# Side-chain substitutions in a minibinder against a bacterial effector binding domain

The target is the effector binding domain of a bacterial transcription activator from Rhodobacterales.

Target sequence: MTDIPALEGSMSLPRIQHFPEQPVLVRHADLSMAEIASIDSKGSAILQDVLSYLDANGIEERGAAFFRYDVVDMDGVMSMSFGAQVAEGTLGSDDIRAEILPAGRYVTLNHHGHPDELYDVTVMLMAWAEVRGLRWDVEETPAGDRFAARLEFYHNGPEDPPEQWTSEIRIRLRD

The binder has 65 residues and meets the target with an N-terminal loop and two helices.

Starting binder sequence: EPRFLRGLSRKQKIRLVIRLLIFFQAEIDEIIDDDDDDDDDDDADEALKDFDGFLEFSEQLLNDP

Predicted starting complex, target first:
């Protein structure tokens, strides 16, 4: 009866956008998909620790917090980064490093609804791009697919009901 | 077959095709709403290329045994 469900939430039409370089502070972690995929996950806890570090050190966020999928292996170890957008020149610490999200063209999409839907939404975005012959900035490696920038931004607060989350996917195109 | 499609059930593949149709309809609606421009023929040609790509993708996706 539920074999072809519509999304409970909603998603925008994918589009191509250009973004400038964006300074960030990130913490890296190797996690399984199960450790990333839930609201109470280890990944969510790591992101909250990064945001608490910014708050404790008086560092102002300059946009939404995010997960970055660095090396994707859905059946194994995911190399992940968890972070916040910051002003140029912001210094990090031993475990929370200053990095720059690369400038370039990204396929982007906004989603309103429960974050459990984001896997399906990402598949739809990737199929949208595949139909158009677009190529991701990605390299196959023995550890999985290494993306230059595959991002999920969370524009809501962590205390918002999950069904009301507003999320943004950005995946960098080659060139 | 691209990696992101691996493991999809036939029902999930059908849902994906339906969503791509919805995307295509939304894109066509934008072309129609942006009338009276010298670029109308170029927009239509691009939409036809996208639709051809969609048909090829869907045929390969749904005909895989």
């Amino acid at each position: 009866m539920t074999d072809i469900p519509a999304l409970e939430g909603s998603m925008s039409l994918p589009r191509i956008q250009h973004f400038p370089e964006q300074p960030v502070l990130v913490r890296h972690a190797d996690l399984s998909m199960a450790e990333i995929a839930s609201i109470d996950s280890k990944g969510s806890a790591i992101l909250q620790d990064v945001l608490s570090y910014l708050d404790a050190n008086g560092i102002e966020e300059r946009g939404a917090a995010f997960f970055r999928y660095d090396v994707v292996d859905m059946d194994g170890v995911m190399s992940m980064s968890f972070g916040a957008q910051v002003a140029e020149g912001t210094l990090g610490s031993d475990d929370i490093r200053a990095e720059i999200l690369p400038a370039g063209r990204y396929v982007t999409l906004n989603h309103h609804g429960h974050p459990d839907e984001l896997y399906d939404v990402t598949v739809m975005l990737m199929a949208w791009a595949e139909v158009r012959g677009l190529r991701w900035d990605v390299e196959e490696t023995p550890a999985g697919d290494r993306f230059a920038a595959r991002l999920e931004f969370y524009h809501n607060g962590p205390e918002d009901p999950p069904e009301q989350w507003t999320s943004e996917i950005r995946i960098r195109l080659r060139d | 077959e691209p990696r992101f499609l691996r493991g999809l059930s036939r029902k999930q593949k059908i849902r994906l095709v339906i969503r791509l149709l919805i995307f295509f309809q939304a894109e066509i609606d934008e072309i129609i709403d942006d009338d009276d421009d010298d670029d109308d023929d170029d927009d239509a040609d691009e939409a036809l290329k996208d639709f051809d790509g969609f048909l090829e993708f869907s045929e390969q996706l749904l005909n895989d045994p």

The site centres on a target helix bearing V123, M124, M126, A127, W128 and V131. Beside it runs the target's N-terminal loop, including I4, M11 and L13, and its charged residues include R132, E140 and D145.

All structures here are computed, and each effect reflects how a prediction model scores the interface, with nothing measured. Each mutant is made from and compared with the parent sequence, the best design so far, and its substitutions are kept only where stated.

## L16V/F57M

Q: What happens with L16V in the binder's first helix and F57M in its second?

A: The mutant scores far below the parent sequence. Binder L16 normally rests on target V123, M124 and A127, while F57 covers target A127, E130 and V131. The mutant cannot be placed reliably. Shortening one side chain and removing the other's ring probably leaves the target helix poorly covered.

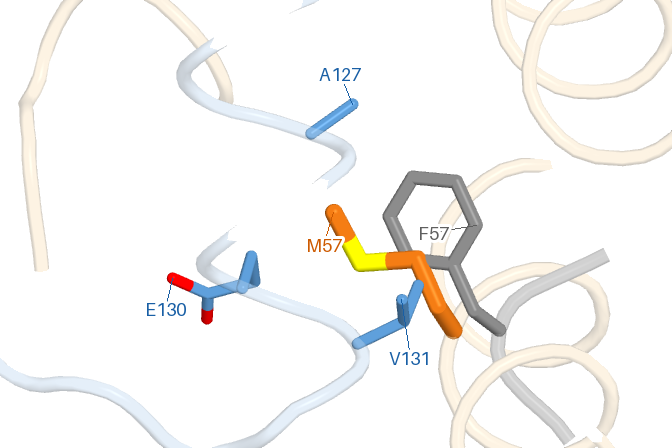
F57M beside target A127, E130 and V131, with the old side chain gray, the new one orange and target residues blue. The close-ups each come from a single predicted structure, whose polar contacts are dashed; some don't hold up in repeat predictions, and the text doesn't count them.

## F4L/R15A

Q: How does the binder fare with F4L/R15A?

A: It is predicted to bind much more weakly. In the parent sequence, loop residue F4 lies against target V123, M126 and A127, and binder R15 touches target I4 and P5 while pairing with D120. No dependable complex emerges, and losing either the ring or the charge could be responsible.

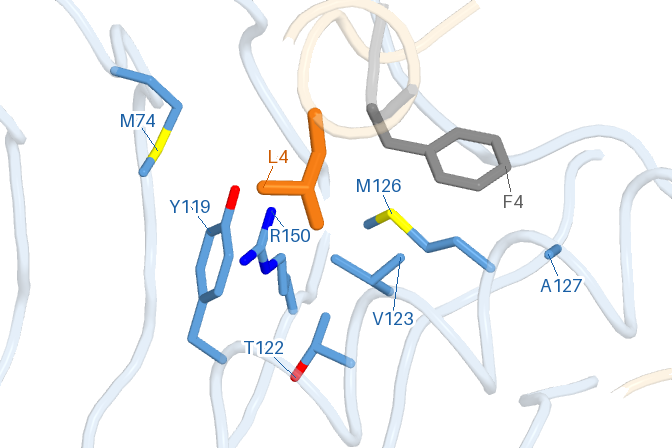
F4L among target residues including V123, M126 and A127.

## F4A/I18M

Q: What does F4A/I18M do?

A: This pair is expected to reduce affinity sharply, and the binding geometry becomes uncertain. Binder I18 only grazes target I4, whereas F4 is well seated on the target helix. Trimming that ring to a methyl group is the likelier cause, though the effects are not separated.

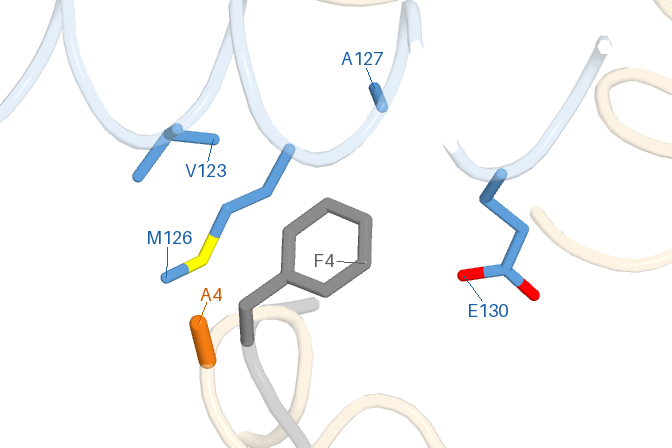
F4A with target V123, M126, A127 and E130.

## F23Y/E27D

Q: What follows from F23Y/E27D in the first helix?

A: Predicted binding is far weaker. Binder F23 sits among target M11, L13, P14, M124 and W128, and E27 forms a hydrogen bond to target W128 and a salt bridge to R132. The mutant has no trustworthy placement. Tyrosine's hydroxyl may suit this greasy pocket poorly, and aspartate may fall short of glutamate's partners.

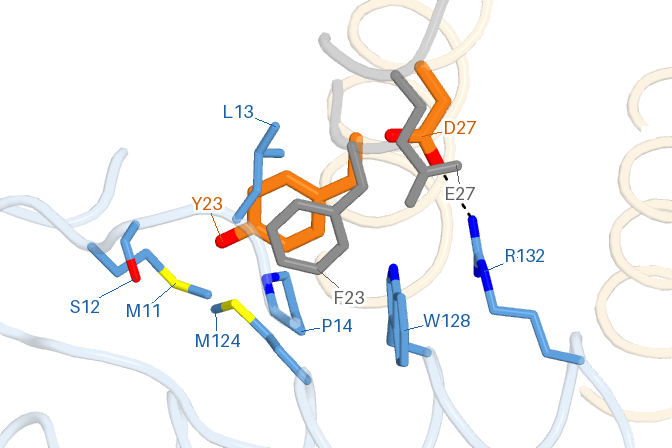
F23Y/E27D with target residues including M11, L13, W128 and R132.

## I18V/A26G

Q: How does shortening two side chains through I18V/A26G play out?

A: The mutant scores about level with the parent sequence, which stays in place. Binder position 18 loses its faint touch on target I4, while I22 gains contact there. Binder A26 rests on target L13, but glycine only brushes L13 and T2. Both substituted positions appear peripheral.

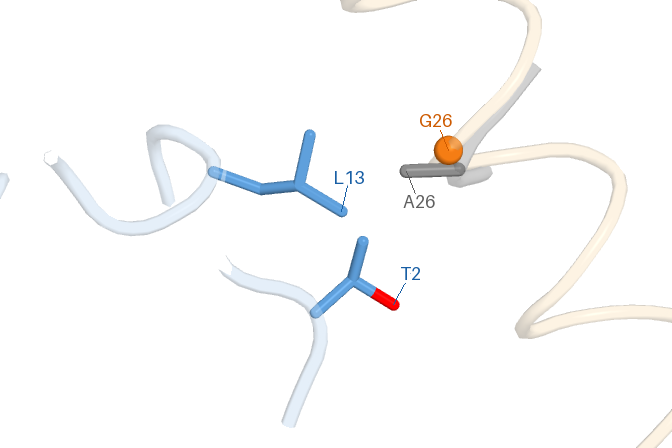
A26G near target T2 and L13.

## P2I/F4M

Q: What is the effect of P2I/F4M in the binder's loop?

A: A large reduction in affinity is expected. Binder P2 ordinarily leans on target E130, near where F4 meets the same helix. The mutant's position is unresolved. Flexible methionine may be a poor substitute for a flat ring, and removing proline may loosen the loop.

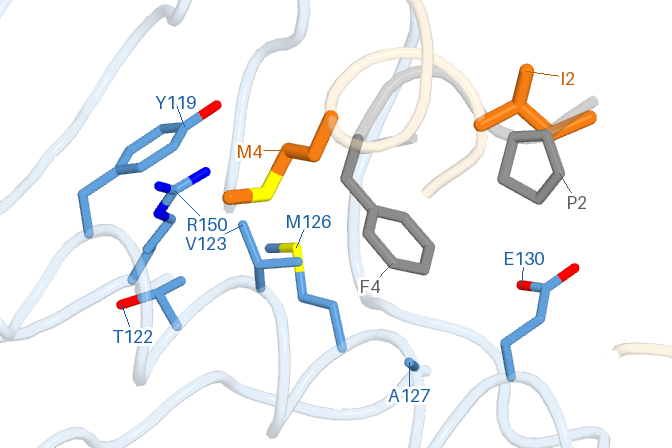
P2I/F4M with target residues including V123, M126, A127 and E130.

## R19G/G53R

Q: What comes of R19G/G53R, one substitution in each helix?

A: The mutant scores far above the parent sequence and replaces it. Binder R19 lay against target M124, which G19 only skims, along with I4. Binder R53 now presses on target V131, which glycine hardly reached.

Elsewhere, binder R15, I22 and F24 gain contacts with target A6, I4 and W128, respectively, while E27 lets go of target L13, W128 and R132. Removing a bulky charge from a nonpolar surface may let the first helix settle closer, and arginine's long stem may suit V131. Neither substitution can be credited alone.

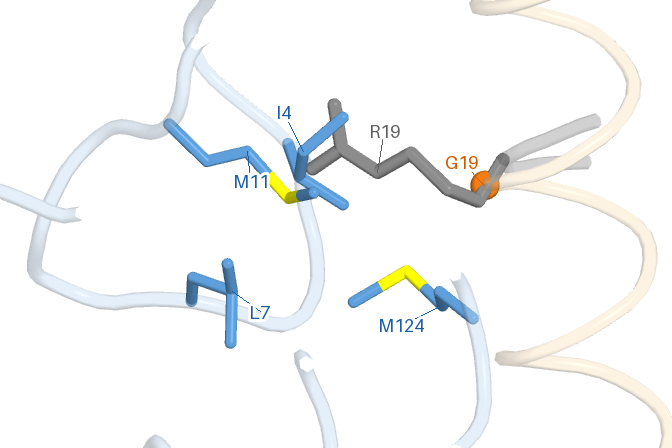
R19G with target I4, L7, M11 and M124.

## I22S/R53E

Q: How does I22S/R53E compare with the new parent sequence?

A: It scores far below it. Binder I22 covers target I4 and P5, which serine scarcely reaches, and E53 makes only glancing contact with target V131. The binder shifts, pulling F24 off target W128, V131 and R132. Lost nonpolar packing on both helices is a plausible explanation.

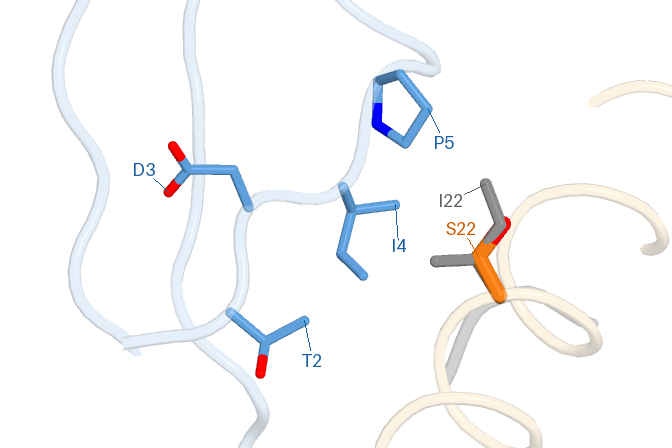
I22S beside target T2, D3, I4 and P5.

## I22Q/R53E

Q: What about I22Q/R53E?

A: This mutant is also predicted to bind far more weakly. Binder Q22 finds no lasting partner, and E53 again hardly meets target V131. Renewed polar bonds from binder E27 to target W128 and R132 evidently do not compensate. Because both mutants share R53E, the cost of a polar residue at 22 remains uncertain.

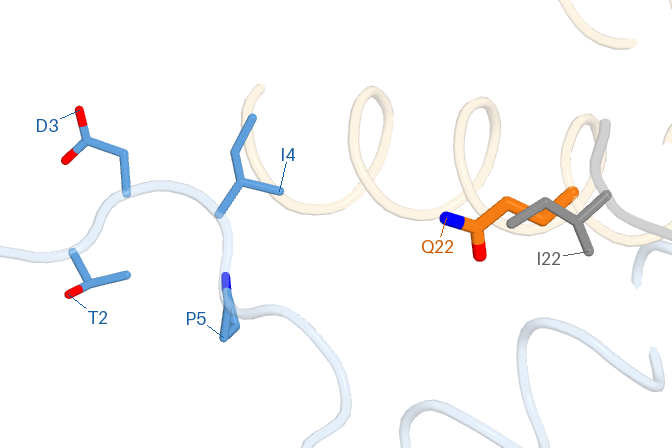
I22Q beside target T2, D3, I4 and P5.

## F4H/D50Y

Q: Where does F4H/D50Y land?

A: It scores far below the parent sequence, with no reliable docking arrangement. Histidine offers a more polar ring where binder F4 meets nonpolar side chains. On the second helix, tyrosine cannot reproduce the salt bridge from D50 to target R132. Either change could matter.

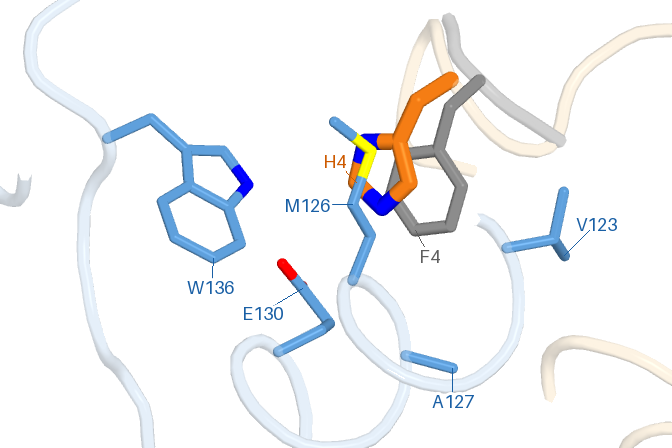
F4H with target V123, M126, A127, E130 and W136.

## F23Y/A26I

Q: What results from enlarging two side chains with F23Y/A26I?

A: The pair is expected to reduce affinity greatly. Binder Y23 keeps the phenylalanine's contacts, reaches target I4 and hydrogen bonds to the backbone of target S12. Binder I26 meets target T2 instead of L13. However, binder I22 loses target I4, and F24 loses target W128, suggesting that the added bulk disturbs neighbouring packing.

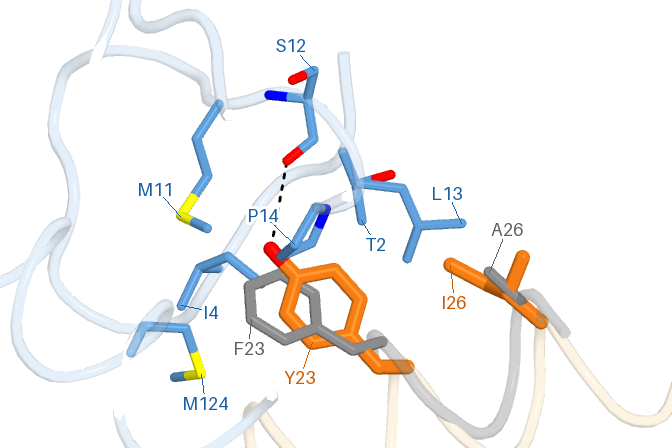
F23Y/A26I with target residues including T2, I4, S12 and L13.

## F4M/L16V

Q: How does the binder respond to F4M/L16V?

A: Much weaker binding is predicted. Binder M4 keeps target V123 and M126 but trades A127 for Y119 and T122, and V16 only grazes target V123 and A127. The loop's contacts rearrange, with binder P2 moving from target E130 to W136, and binder F24 leaves target W128 and V131. The original side chains seem to fit the target helix more closely.

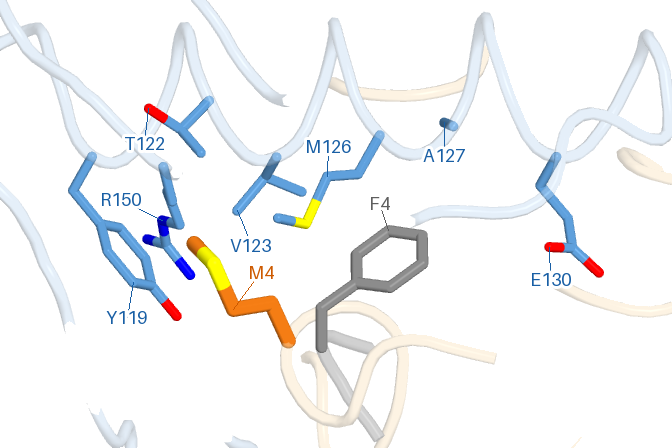
F4M with target residues including Y119, T122, V123 and M126.

## F4V/L20F

Q: What does F4V/L20F do to predicted affinity?

A: It is expected to reduce it steeply. Binder L20 normally nestles against target A127 and W128, and the mutant yields no convincing complex. A ring at 20 may crowd the target helix, while valine at 4 may be too short to fill phenylalanine's place.

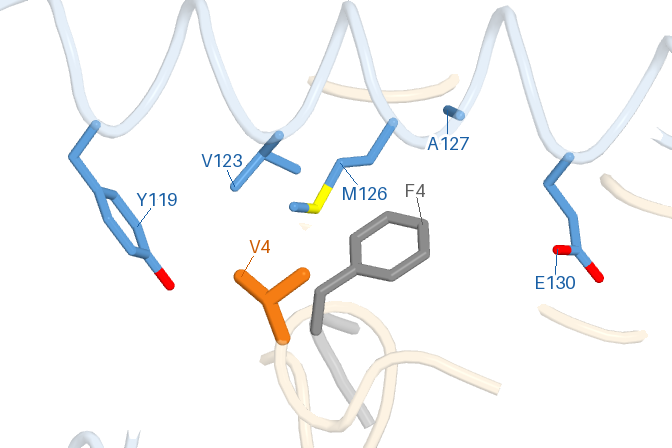
F4V with target Y119, V123, M126, A127 and E130.

## L20I/F23Y

Q: How does L20I/F23Y perform?

A: The mutant scores far below the parent sequence. Binder L20 and F23 both touch target W128, but their replacements cannot be located with confidence. Isoleucine branches nearer the backbone and may fit differently. Still, every mutant containing F23Y has fared badly, so L20I need not be the cause.

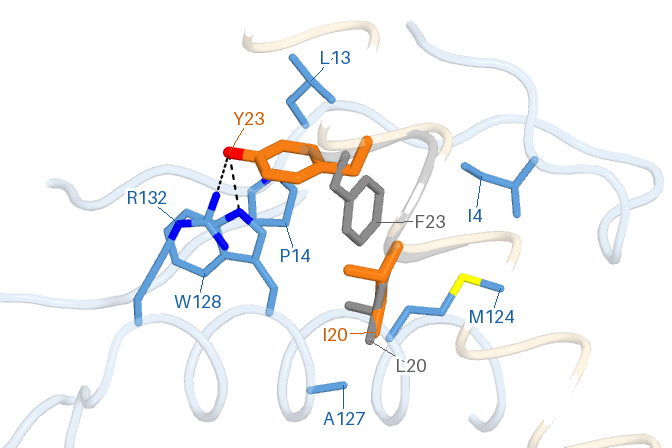
L20I/F23Y with target residues including L13, M124, A127 and W128.

## R3K/F23I

Q: What changes with R3K/F23I?

A: The mutant is predicted to bind more tightly and becomes the parent sequence. In the binder's loop, K3 preserves arginine's salt bridges to target E140 and D145. Binder I23 retains only target M11 from the ring's broad set of partners. Meanwhile, binder E27 regains its hydrogen bond to target W128, and D50 packs against target R132 as F24 leaves it. A smaller hydrophobic residue at 23 may let its neighbours settle, although R3K could also contribute.

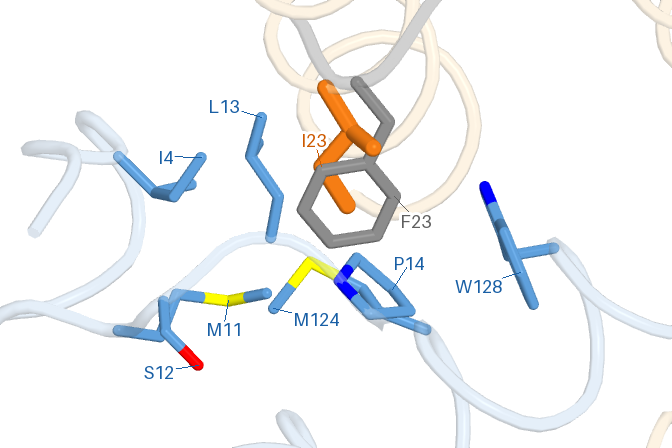
F23I with target residues including M11, L13, M124 and W128.

## R15M/E27T

Q: What happens when R15M/E27T removes two binder charges?

A: Predicted affinity is essentially unchanged, and the parent sequence is retained. Binder M15 lies against target P5 and A6 without arginine's hydrogen bond to the A6 backbone. Binder T27 gives up the bond to target W128 and just brushes L13. These polar bonds seem dispensable, or are offset by methionine's packing.

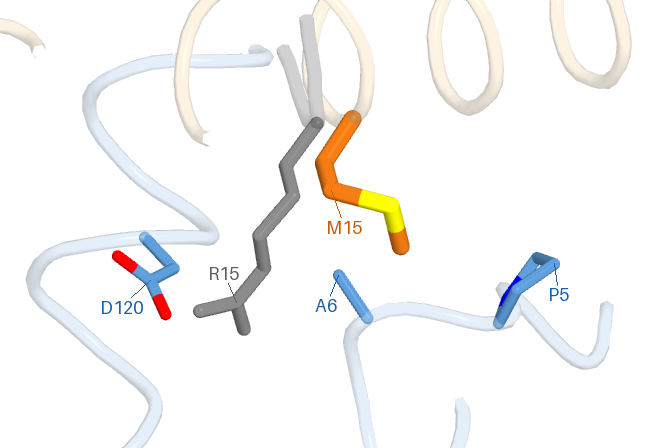
R15M near target P5, A6 and D120.

## L8F/R53H

Q: How does L8F/R53H compare?

A: It scores below the parent sequence. In the binder's loop, F8 rests on target V123, which leucine only skimmed, and on the second helix H53 still meets target V131. Binder E27 and E30 gain contact with target L13, but F24 loses target W128 and V131. That loss may outweigh the additions.

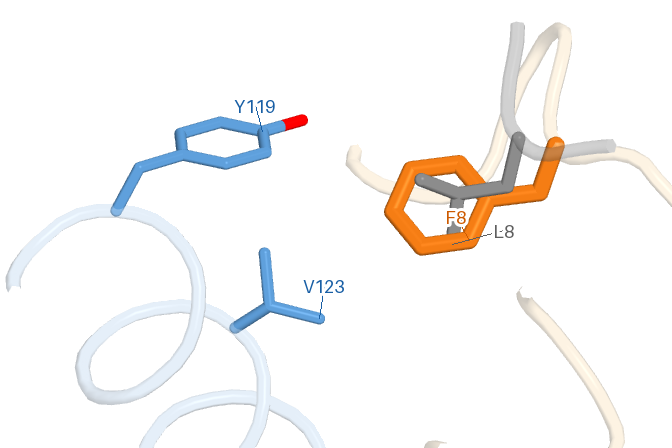
L8F beside target Y119 and V123.

## L8M/I23K

Q: What is the outcome of L8M/I23K?

A: Binding is predicted to be far weaker. Binder M8 makes fuller contact with target V123. Binder K23 keeps target M11, adds L13 and hydrogen bonds to the backbones of T2 and M11. Yet binder I22 and F24 lose target I4 and W128, respectively. Placing a charge in nonpolar surroundings may also cost more than the new bonds return.

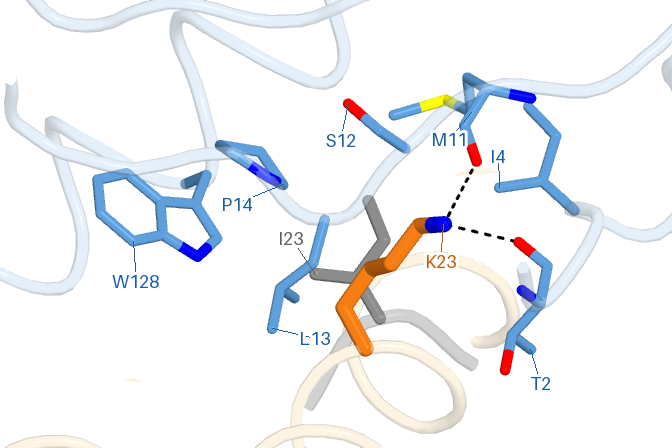
I23K with target residues including T2, M11, L13 and W128.

## R3K/R19G/F23I/G53R together

The best design overall carries R3K/R19G/F23I/G53R. It scores far above the starting binder, and its interface is predicted with confidence.

Final binder sequence: EPKFLRGLSRKQKIRLVIGLLIIFQAEIDEIIDDDDDDDDDDDADEALKDFDRFLEFSEQLLNDP

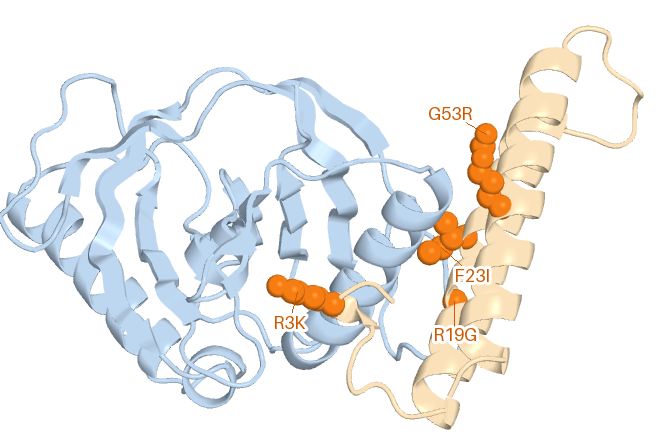
The whole final complex, with the target pale blue, the binder pale orange and side chains that differ from the start as orange spheres.

## What this target wants from a binder

The predictions favor close nonpolar coverage of the target helix from V123 to V131, supplied by binder F4, L16, L20, F24 and F57. Against the target's N-terminal loop, they favor isoleucine at binder positions 22 and 23. Glycine at 19 together with arginine at 53 gives the largest predicted gain. Around this core, the best design keeps a positive charge at 3 for target E140 and D145, and a negative one at 50 for target R132. Binder positions 15, 18, 26 and 27 tolerate some change.

The predictions argue against replacing binder F4, shortening L16, reshaping L20, putting tyrosine or lysine at 23, or combining a polar residue at 22 with glutamate at 53. All substitutions come in pairs, so these preferences are inferences. Added contacts alone are a poor guide: several mutants gain them while pulling binder F24 away from target W128, and each of those scores below its parent sequence.